# Minibinder substitutions against gecko Protein S100

Target, Protein S100 from Gekkota: MSETQLEKCCECIINVFHQYSIRVDHFDMLSKGELKKLIEQQLPNFLKNKKDQQTIDRIFEELDKNKDQQLSFDEFINFLTRVLIATHEHIHQKEEQGQGQGQGQGQGHGHSH

Starting minibinder, 77 residues: GPEAEMRIIRALFEEARELKRLIRAYRASGEGPEVERELVRAYKATMYEYLRRLSRVLERHPEYAPIARYFEEVLSQ

This is the structural model for those sequences.
């Protein structure tokens, strides 16, 4: 029985997390440095704006609820959720290049731009 | 099947335990930092494969969750 495409994607996300989180003393938590390395190596195109380094610092501090300077897998998934939502919104923010016919129907996500 | 896969996972678990024990022994003695580095590399590879295979098994066969929690508890010590 083969994995579906979505199941493969889920496995890849878990595997990437572990690629950066495994240490002899910790294996399921990301430090800020490990998260930064993950972003640089695995999300260079999604987060190409360099202002995002300061944004990443702020996001890390928001996600690290117990202030132990480590992100659990759950907290990492919250980060990815924010990235995916922002990327999806960017794909649909075509108002400036959609100078063609507007037909729209607003389904705006309130917005960020 | 899942039983054959769990046998592989158990072997990886035991290897990771032994590697962790050896790494700690080398760190305590200060002897052989080059050997310690090699053991750490092996440990990371072993743990990565262990977690990857375990995630796949648990996705389809959650009845193995109790043994997986036991392995994780032991590996966290």
């Amino acid at each position: 029985m083969s994995e579906t495409q979505l199941e493969k994607c889920c496995e890849c996300i878990i595997n990437v997390f572990h690629q950066y989180s495994i240490r002899v003393d910790h294996f399921d938590m990301l430090s800020k440095g490990e998260l930064k390395k993950l972003i640089e190596q695995q999300l260079p195109n999604f987060l190409k704006n360099k202002k995002d380094q300061q944004t990443i610092d702020r996001i890390f501090e928001e996600l690290d609820k117990n202030k132990d300077q480590q992100l659990s897998f759950d907290e990492f998934i919250n980060f990815l959720t924010r990235v995916l939502i922002a990327t999806h919104e960017h794909i649909h923010q075509k108002e400036e290049q959609g100078q063609g016919q507007g037909q729209g129907q607003g389904q705006g996500h309130g917005h960020s731009h | 099947g899942p039983e054959a896969e769990m046998r592989i996972i158990r072997a990886l678990f035991e290897e990771a335990r032994e590697l962790k024990r050896l790494i700690r022994a080398y760190r305590a003695s200060g002897e052989g930092p080059e050997v310690e580095r090699e053991l750490v590399r092996a440990y990371k590879a072993t743990m990565y494969e262990y977690l990857r295979r375990l995630s796949r098994v648990l996705e389809r066969h959650p009845e193995y969750a109790p043994i997986a929690r036991y392995f994780e508890e032991v590996l966290s010590q």

The site had two parts. A target helix presented Glu7, Cys10, Glu11, Ile14, Asn15, His18 and Gln19, with Met1, Ser2 and Glu3 just ahead of it. The following target loop presented hydrophobic Ile22, Val24 and Phe27 among charged Arg23, Asp25 and Asp28.

All structures and changes in binding were predicted, and none was measured. Each mutant of the three-helix binder was made from the best design so far, called the template, and compared with it.

## The rim of the interface

The Arg52Met mutant was predicted to lose affinity for the target. Arg52, on binder helix 2, had only grazed target Asn15, and the mutant could not be placed with confidence. So light a contact explained little, but the positive charge may have mattered near an acidic target helix.

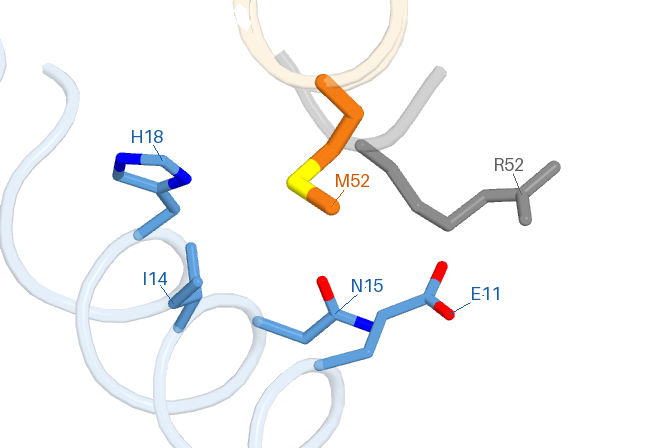
Arg52Met beside target Glu11, Ile14, Asn15 and His18, with the old side chain gray, the new one orange and target residues blue. Throughout, dashed lines are the polar contacts of just the one model drawn; the discussion ignores those that don't recur across predictions.

Lys20Trp was compared with the template, and its predicted binding was judged far worse. Lys20, on binder helix 1, had rested against target Val24, whereas tryptophan gave no reliable pose. A rigid indole may have been too bulky for a space that suited flexible lysine.

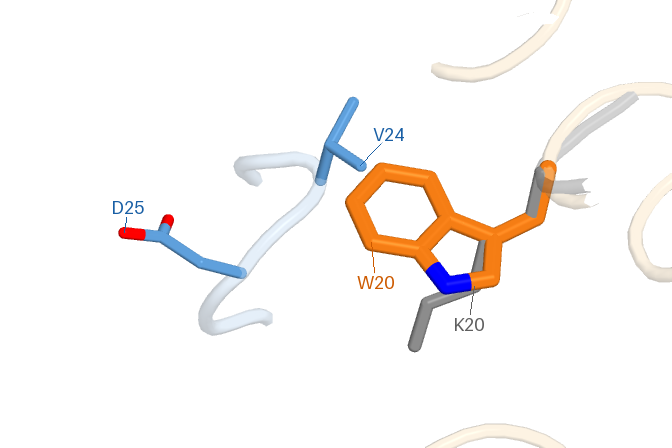
Lys20Trp laid onto the earlier design's pose, with target Val24 and Asp25.

The Arg60Asn mutant's computed affinity sank below the template's. Arg60, at the end of binder helix 2, had touched target Met1, and the mutant's placement was uncertain. Short, neutral asparagine presumably lacked the reach or charge to engage the target's acidic N-terminal region.

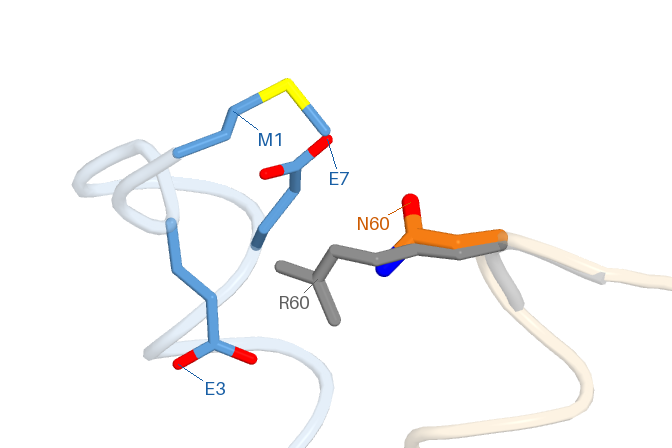
Arg60Asn overlaid on the earlier pose, near target Met1, Glu3 and Glu7.

Set against the template, Ala16Leu was far inferior in modelled binding. Ala16, on binder helix 1, had made no lasting target contact, and the mutant had no dependable pose, so contacts did not explain the loss. The larger side chain may have disturbed the binder's own packing.

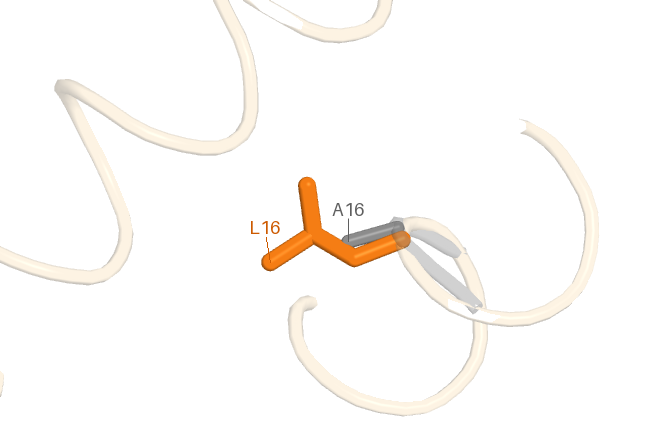
Ala16Leu overlaid on the earlier pose, with no target residue close enough to draw.

## The target loop and the adjoining helix face

Leu51Ser on the binder sent predicted binding sharply down. Leu51, on helix 2, had lain against target His18 and Ile22, where helix meets loop. No convincing complex emerged with serine, which was probably too small and polar to cover that surface.

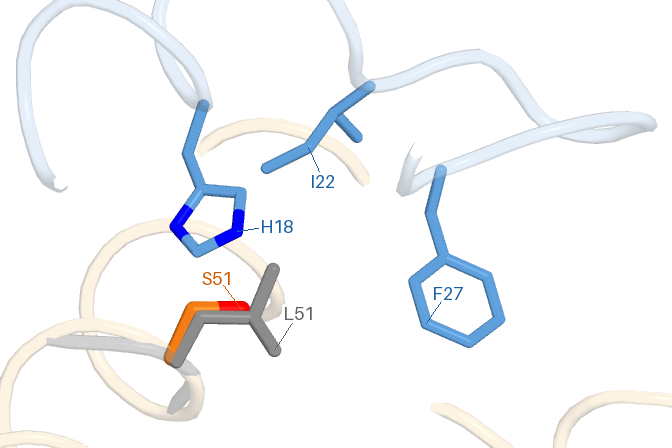
Leu51Ser overlaid on the earlier pose, facing target His18, Ile22 and Phe27.

The double mutant Arg27His and Arg52Ser was predicted to lose a great deal of affinity. Arg27, on binder helix 1, had brushed target Val24, as binder Arg52 had target Asn15, and the mutant could not be reliably positioned. Removing two positive charges may have weakened attraction to the site, though neither substitution was tested alone.

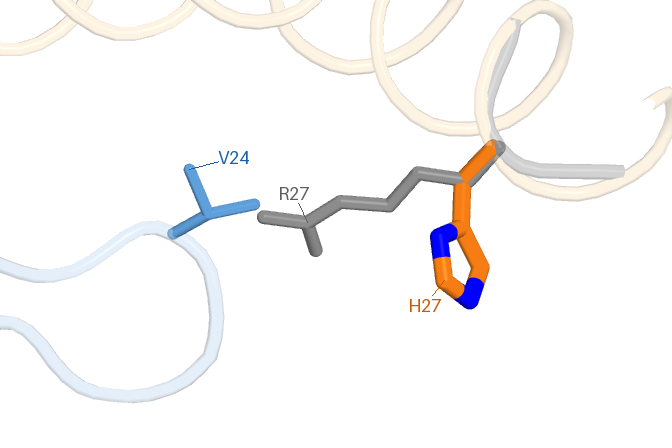
Arg27His overlaid on the earlier pose, beside target Val24.

The mutant combining Ser55Thr and Glu72His was judged better than the template in predicted binding. On binder helix 2, Ser55 had lacked a steady partner, while Thr55, with its extra methyl group, met target Ile14. On helix 3, His72 kept the contact Glu72 had made with target Phe27, but no longer held a negative charge near target Asp28. Elsewhere, binder Lys20 gained a hydrogen bond to the backbone of target Val24, binder Leu75 reached target Phe27, and binder Glu59 came close to the like-charged target Glu11.

Added packing, reduced repulsion at position 72, or both could have accounted for the gain. Both substitutions were carried forward as the new template.

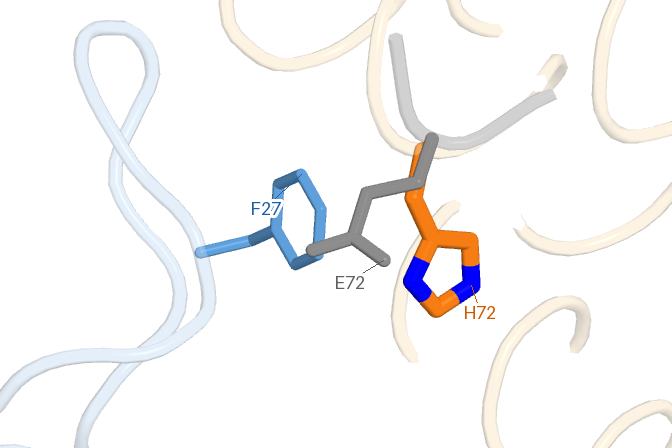
Glu72His beside target Phe27.

The Ile23Arg mutant's expected affinity stayed level with the template's, and it was not adopted. Both side chains, on binder helix 1, leaned on target Val24, suggesting that the hydrocarbon stem of arginine could stand in for isoleucine.

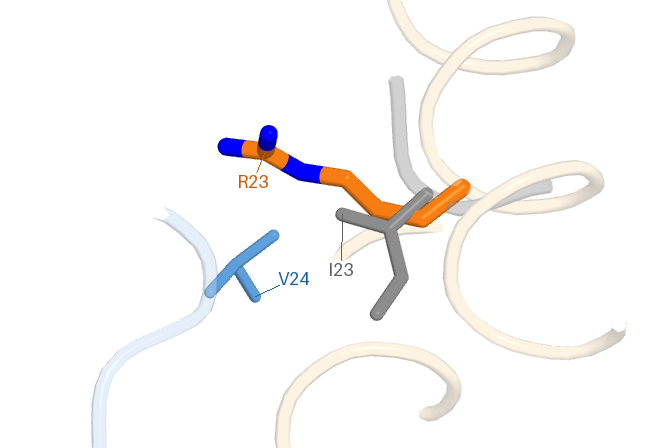
Ile23Arg beside target Val24.

Set against the template, Tyr43Phe proved superior in predicted binding. This ring on binder helix 2 sat against target Val24 before and after, so the contacts alone gave no reason for the gain. Dropping the hydroxyl may have avoided the cost of burying a polar group beside a hydrophobic side chain. Phe43 joined the template.

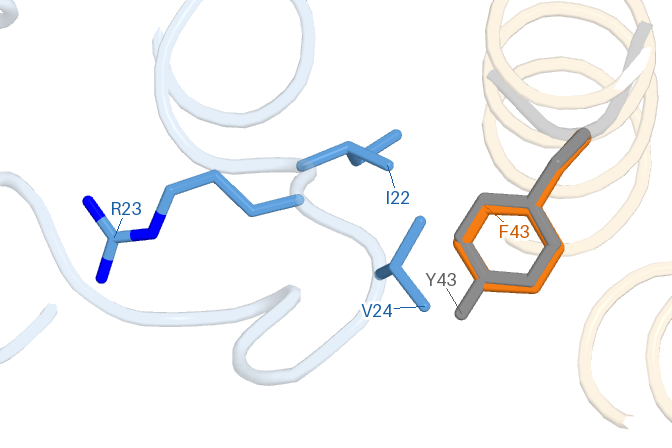
Tyr43Phe with target Ile22, Arg23 and Val24.

Leu51His brought computed binding far down from the template's. Histidine touched the same target residues as leucine: His18, Ile22 and Phe27. Binder Ser76 picked up target Phe27, but binder Lys44 lost target Ile22 and binder Tyr48 lost target His18. Taken with the serine result, this suggested that position 51 needed a well-fitting hydrophobic side chain, and that merely reaching the same neighbours was not enough.

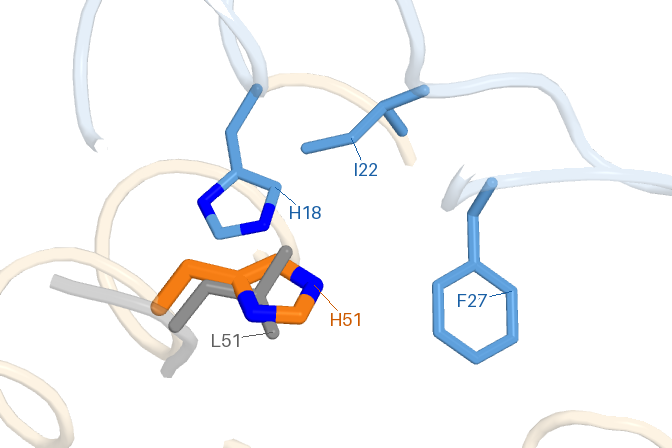
Leu51His among target His18, Ile22 and Phe27.

## Along the target's N-terminal helix

The Glu59Leu mutant was predicted to gain affinity. Glu59, on binder helix 2, had pressed against target Glu11, with its negative charge close to both that residue and target Glu3. Leucine lay against target Cys10 and Glu11, probably replacing repulsion with nonpolar packing. Binder Arg52, Thr55 and Arg60 also settled against target Asn15, Glu11 and Glu7, respectively. Leu59 was carried forward.

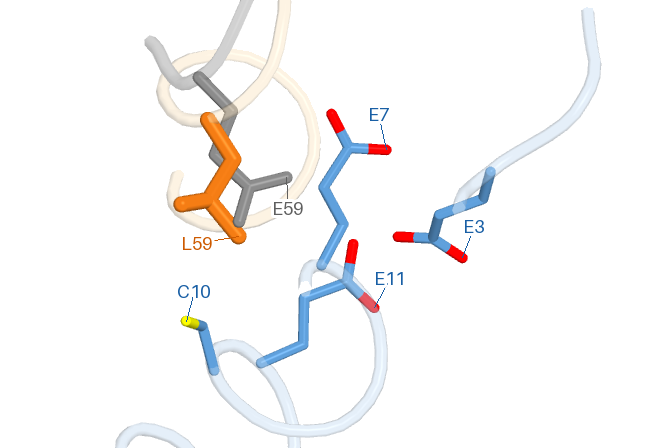
Glu59Leu with target Glu3, Glu7, Cys10 and Glu11.

Tyr48Phe was compared with this new template, and its modelled binding was judged equivalent. Either ring, on binder helix 2, spanned target Asn15, His18, Gln19 and Ile22. The hydroxyl appeared neither to help nor to hinder in this fairly polar setting, and Tyr48 stayed.

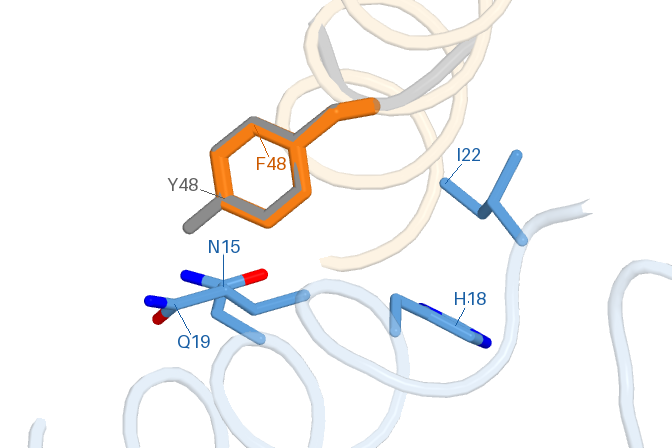
Tyr48Phe across target Asn15, His18, Gln19 and Ile22.

The Arg56His mutant's predicted affinity remained about level. Arg56, on binder helix 2, had lain against target Glu11 and formed a salt bridge with it. Histidine kept the contact and made a hydrogen bond instead, apparently an adequate exchange. The template retained arginine.

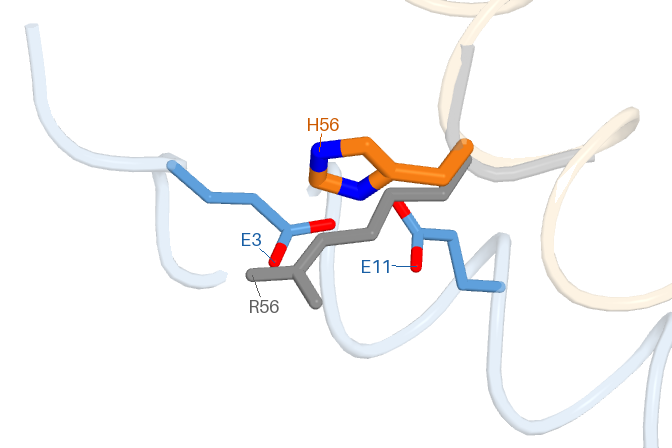
Arg56His near target Glu3 and Glu11.

Arg52Lys was indistinguishable from the template in computed binding and was not kept. Both residues rested on target Asn15. Methionine had fared worse here, as had serine within a double mutant, so the results fitted a preference for positive charge, although those mutants came from an earlier template.

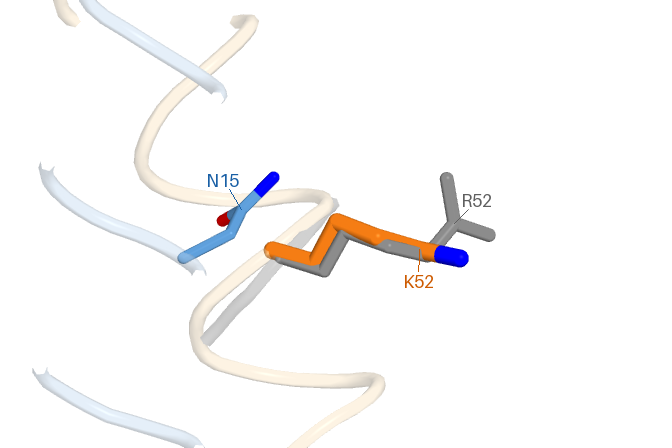
Arg52Lys beside target Asn15.

Met47Leu and Leu59Lys together drove predicted binding steeply down. Leu47, on binder helix 2, touched target Ile22 and Phe27 as methionine had. Lys59 traded leucine's packing against target Cys10 and Glu11 for salt bridges to target Glu3 and Glu11, while binder Arg52, Thr55 and Arg60 lost the contacts that had arrived with Leu59.

Exposed salt bridges often contribute little, because charged groups must shed water to pair, and these may not have repaid the lost packing. Branched leucine could equally have fitted poorly at position 47, so the loss could not be assigned to either substitution.

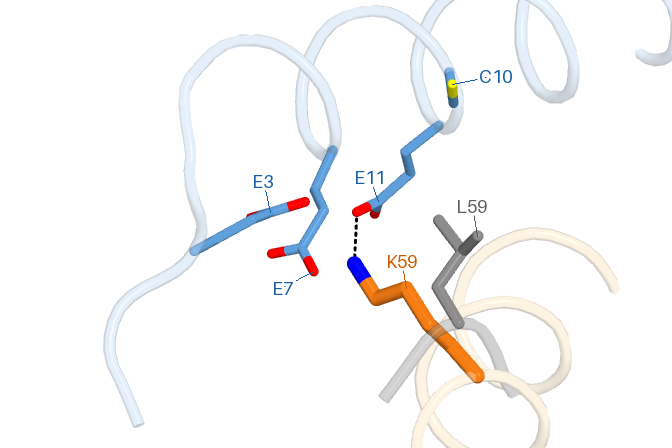
Leu59Lys with target Glu3, Glu7, Cys10 and Glu11.

## Hydrophobic patches and their edges

The Leu75Phe mutant was predicted to keep the template's affinity and was not adopted. Either residue, on binder helix 3, met target Phe27. Binder Lys20 lost its hydrogen bond to the target Val24 backbone, and binder Arg60 lost a salt bridge to target Glu7. Pairing two aromatic rings seemed to offer no net advantage.

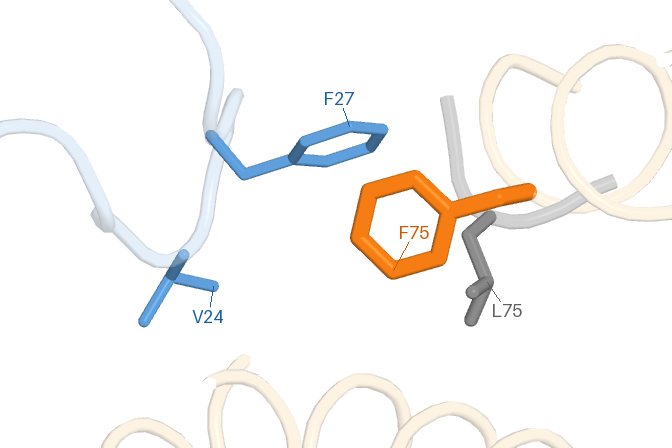
Leu75Phe with target Val24 and Phe27.

Thr55Val was judged equivalent to the template in predicted binding. These similarly shaped side chains both contacted target Glu11 and Ile14, while binder Leu59 shifted from target Glu11 to Glu7. Shape therefore seemed to matter more than the hydroxyl, and Thr55 stayed.

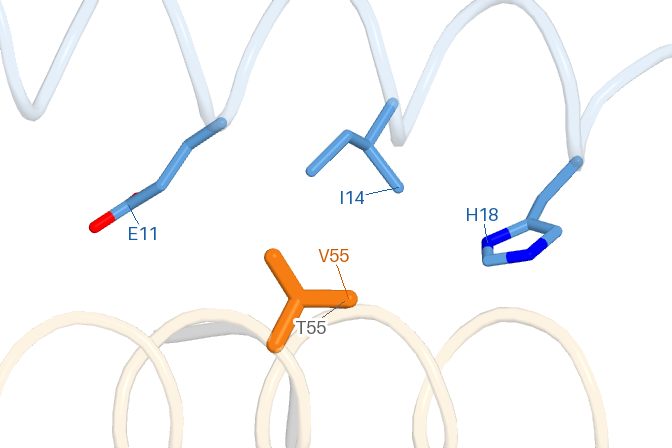
Thr55Val facing target Glu11, Ile14 and His18.

The His61Ile mutant's modelled affinity held level with the template's. Neither residue, in the binder loop after helix 2, engaged the target consistently, which probably explained the tolerance. Neighbouring binder Arg60 lost its packing against target Glu7 at no evident cost, and His61 was retained.

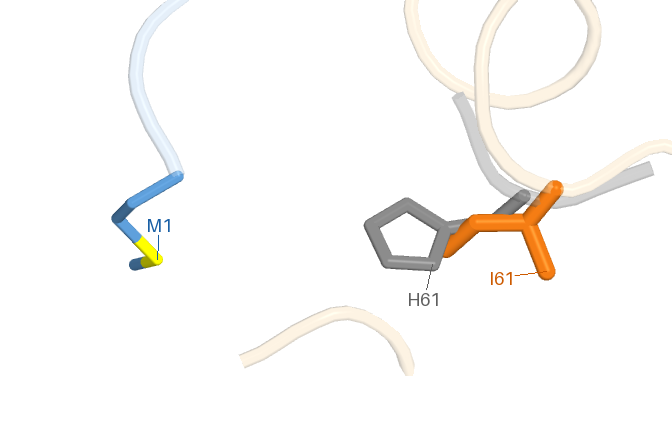
His61Ile with target Met1.

Set against the template, the mutant carrying Phe43Val and Lys44Ser was far inferior in predicted binding. On binder helix 2, Phe43 had covered target Val24 and Lys44 had lain along target Ile22. With both shortened, no trustworthy pose was found. Reduced coverage of the hydrophobic loop was a plausible cause, but each substitution's share was unknown.

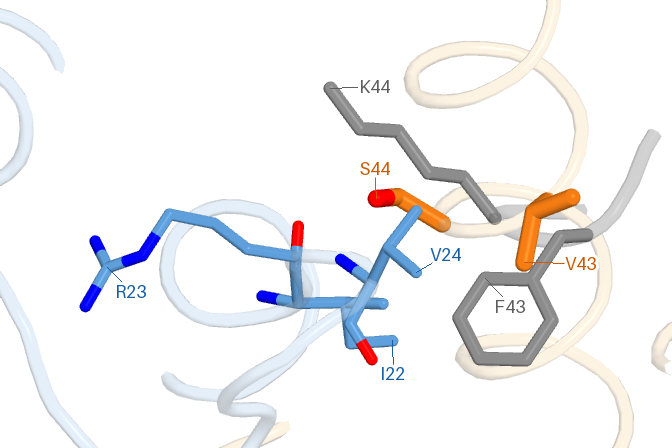
Phe43Val and Lys44Ser overlaid on the earlier pose, with target Ile22, Arg23 and Val24.

## The whole interface

The best design carried Tyr43Phe, Ser55Thr, Glu59Leu and Glu72His. Its predicted binding was far better than the starting design's, and its interface was modelled with confidence.

Best design: GPEAEMRIIRALFEEARELKRLIRAYRASGEGPEVERELVRAFKATMYEYLRRLTRVLLRHPEYAPIARYFHEVLSQ

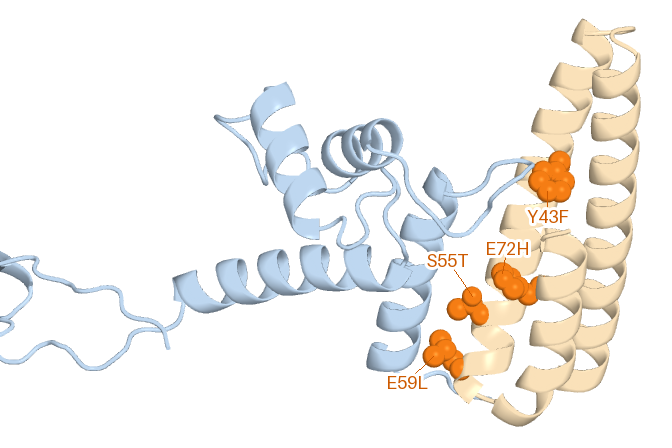
The whole final complex, with the target pale blue, the binder pale orange and the side chains that differ from the start as orange spheres.

At the target loop, the predictions favored hydrophobic cover for Ile22, Val24 and Phe27. Binder Leu51 had the clearest support, and phenylalanine was preferred to tyrosine at position 43. Binder Lys20, Ile23, Val40, Lys44, Met47, His72 and Leu75 completed that surface, and binder Arg27 paired with target Asp25.

Along the target helix, they favored a binder with leucine at 59, a positive residue at 52 and arginine at 60. Either tyrosine or phenylalanine served at 48, threonine or valine at 55, and arginine or histidine at 56 as a polar partner for target Glu11.

They argued against polar residues at binder position 51, added bulk at 16 or 20, and acidic side chains facing the target's glutamates. Shortening 43 and 44 together, replacing the arginines at 27 and 52 with neutral residues, and combining Leu47 with Lys59 were also disfavored. Overall, the predictions favored keeping the nonpolar packing intact while removing like-charge repulsion.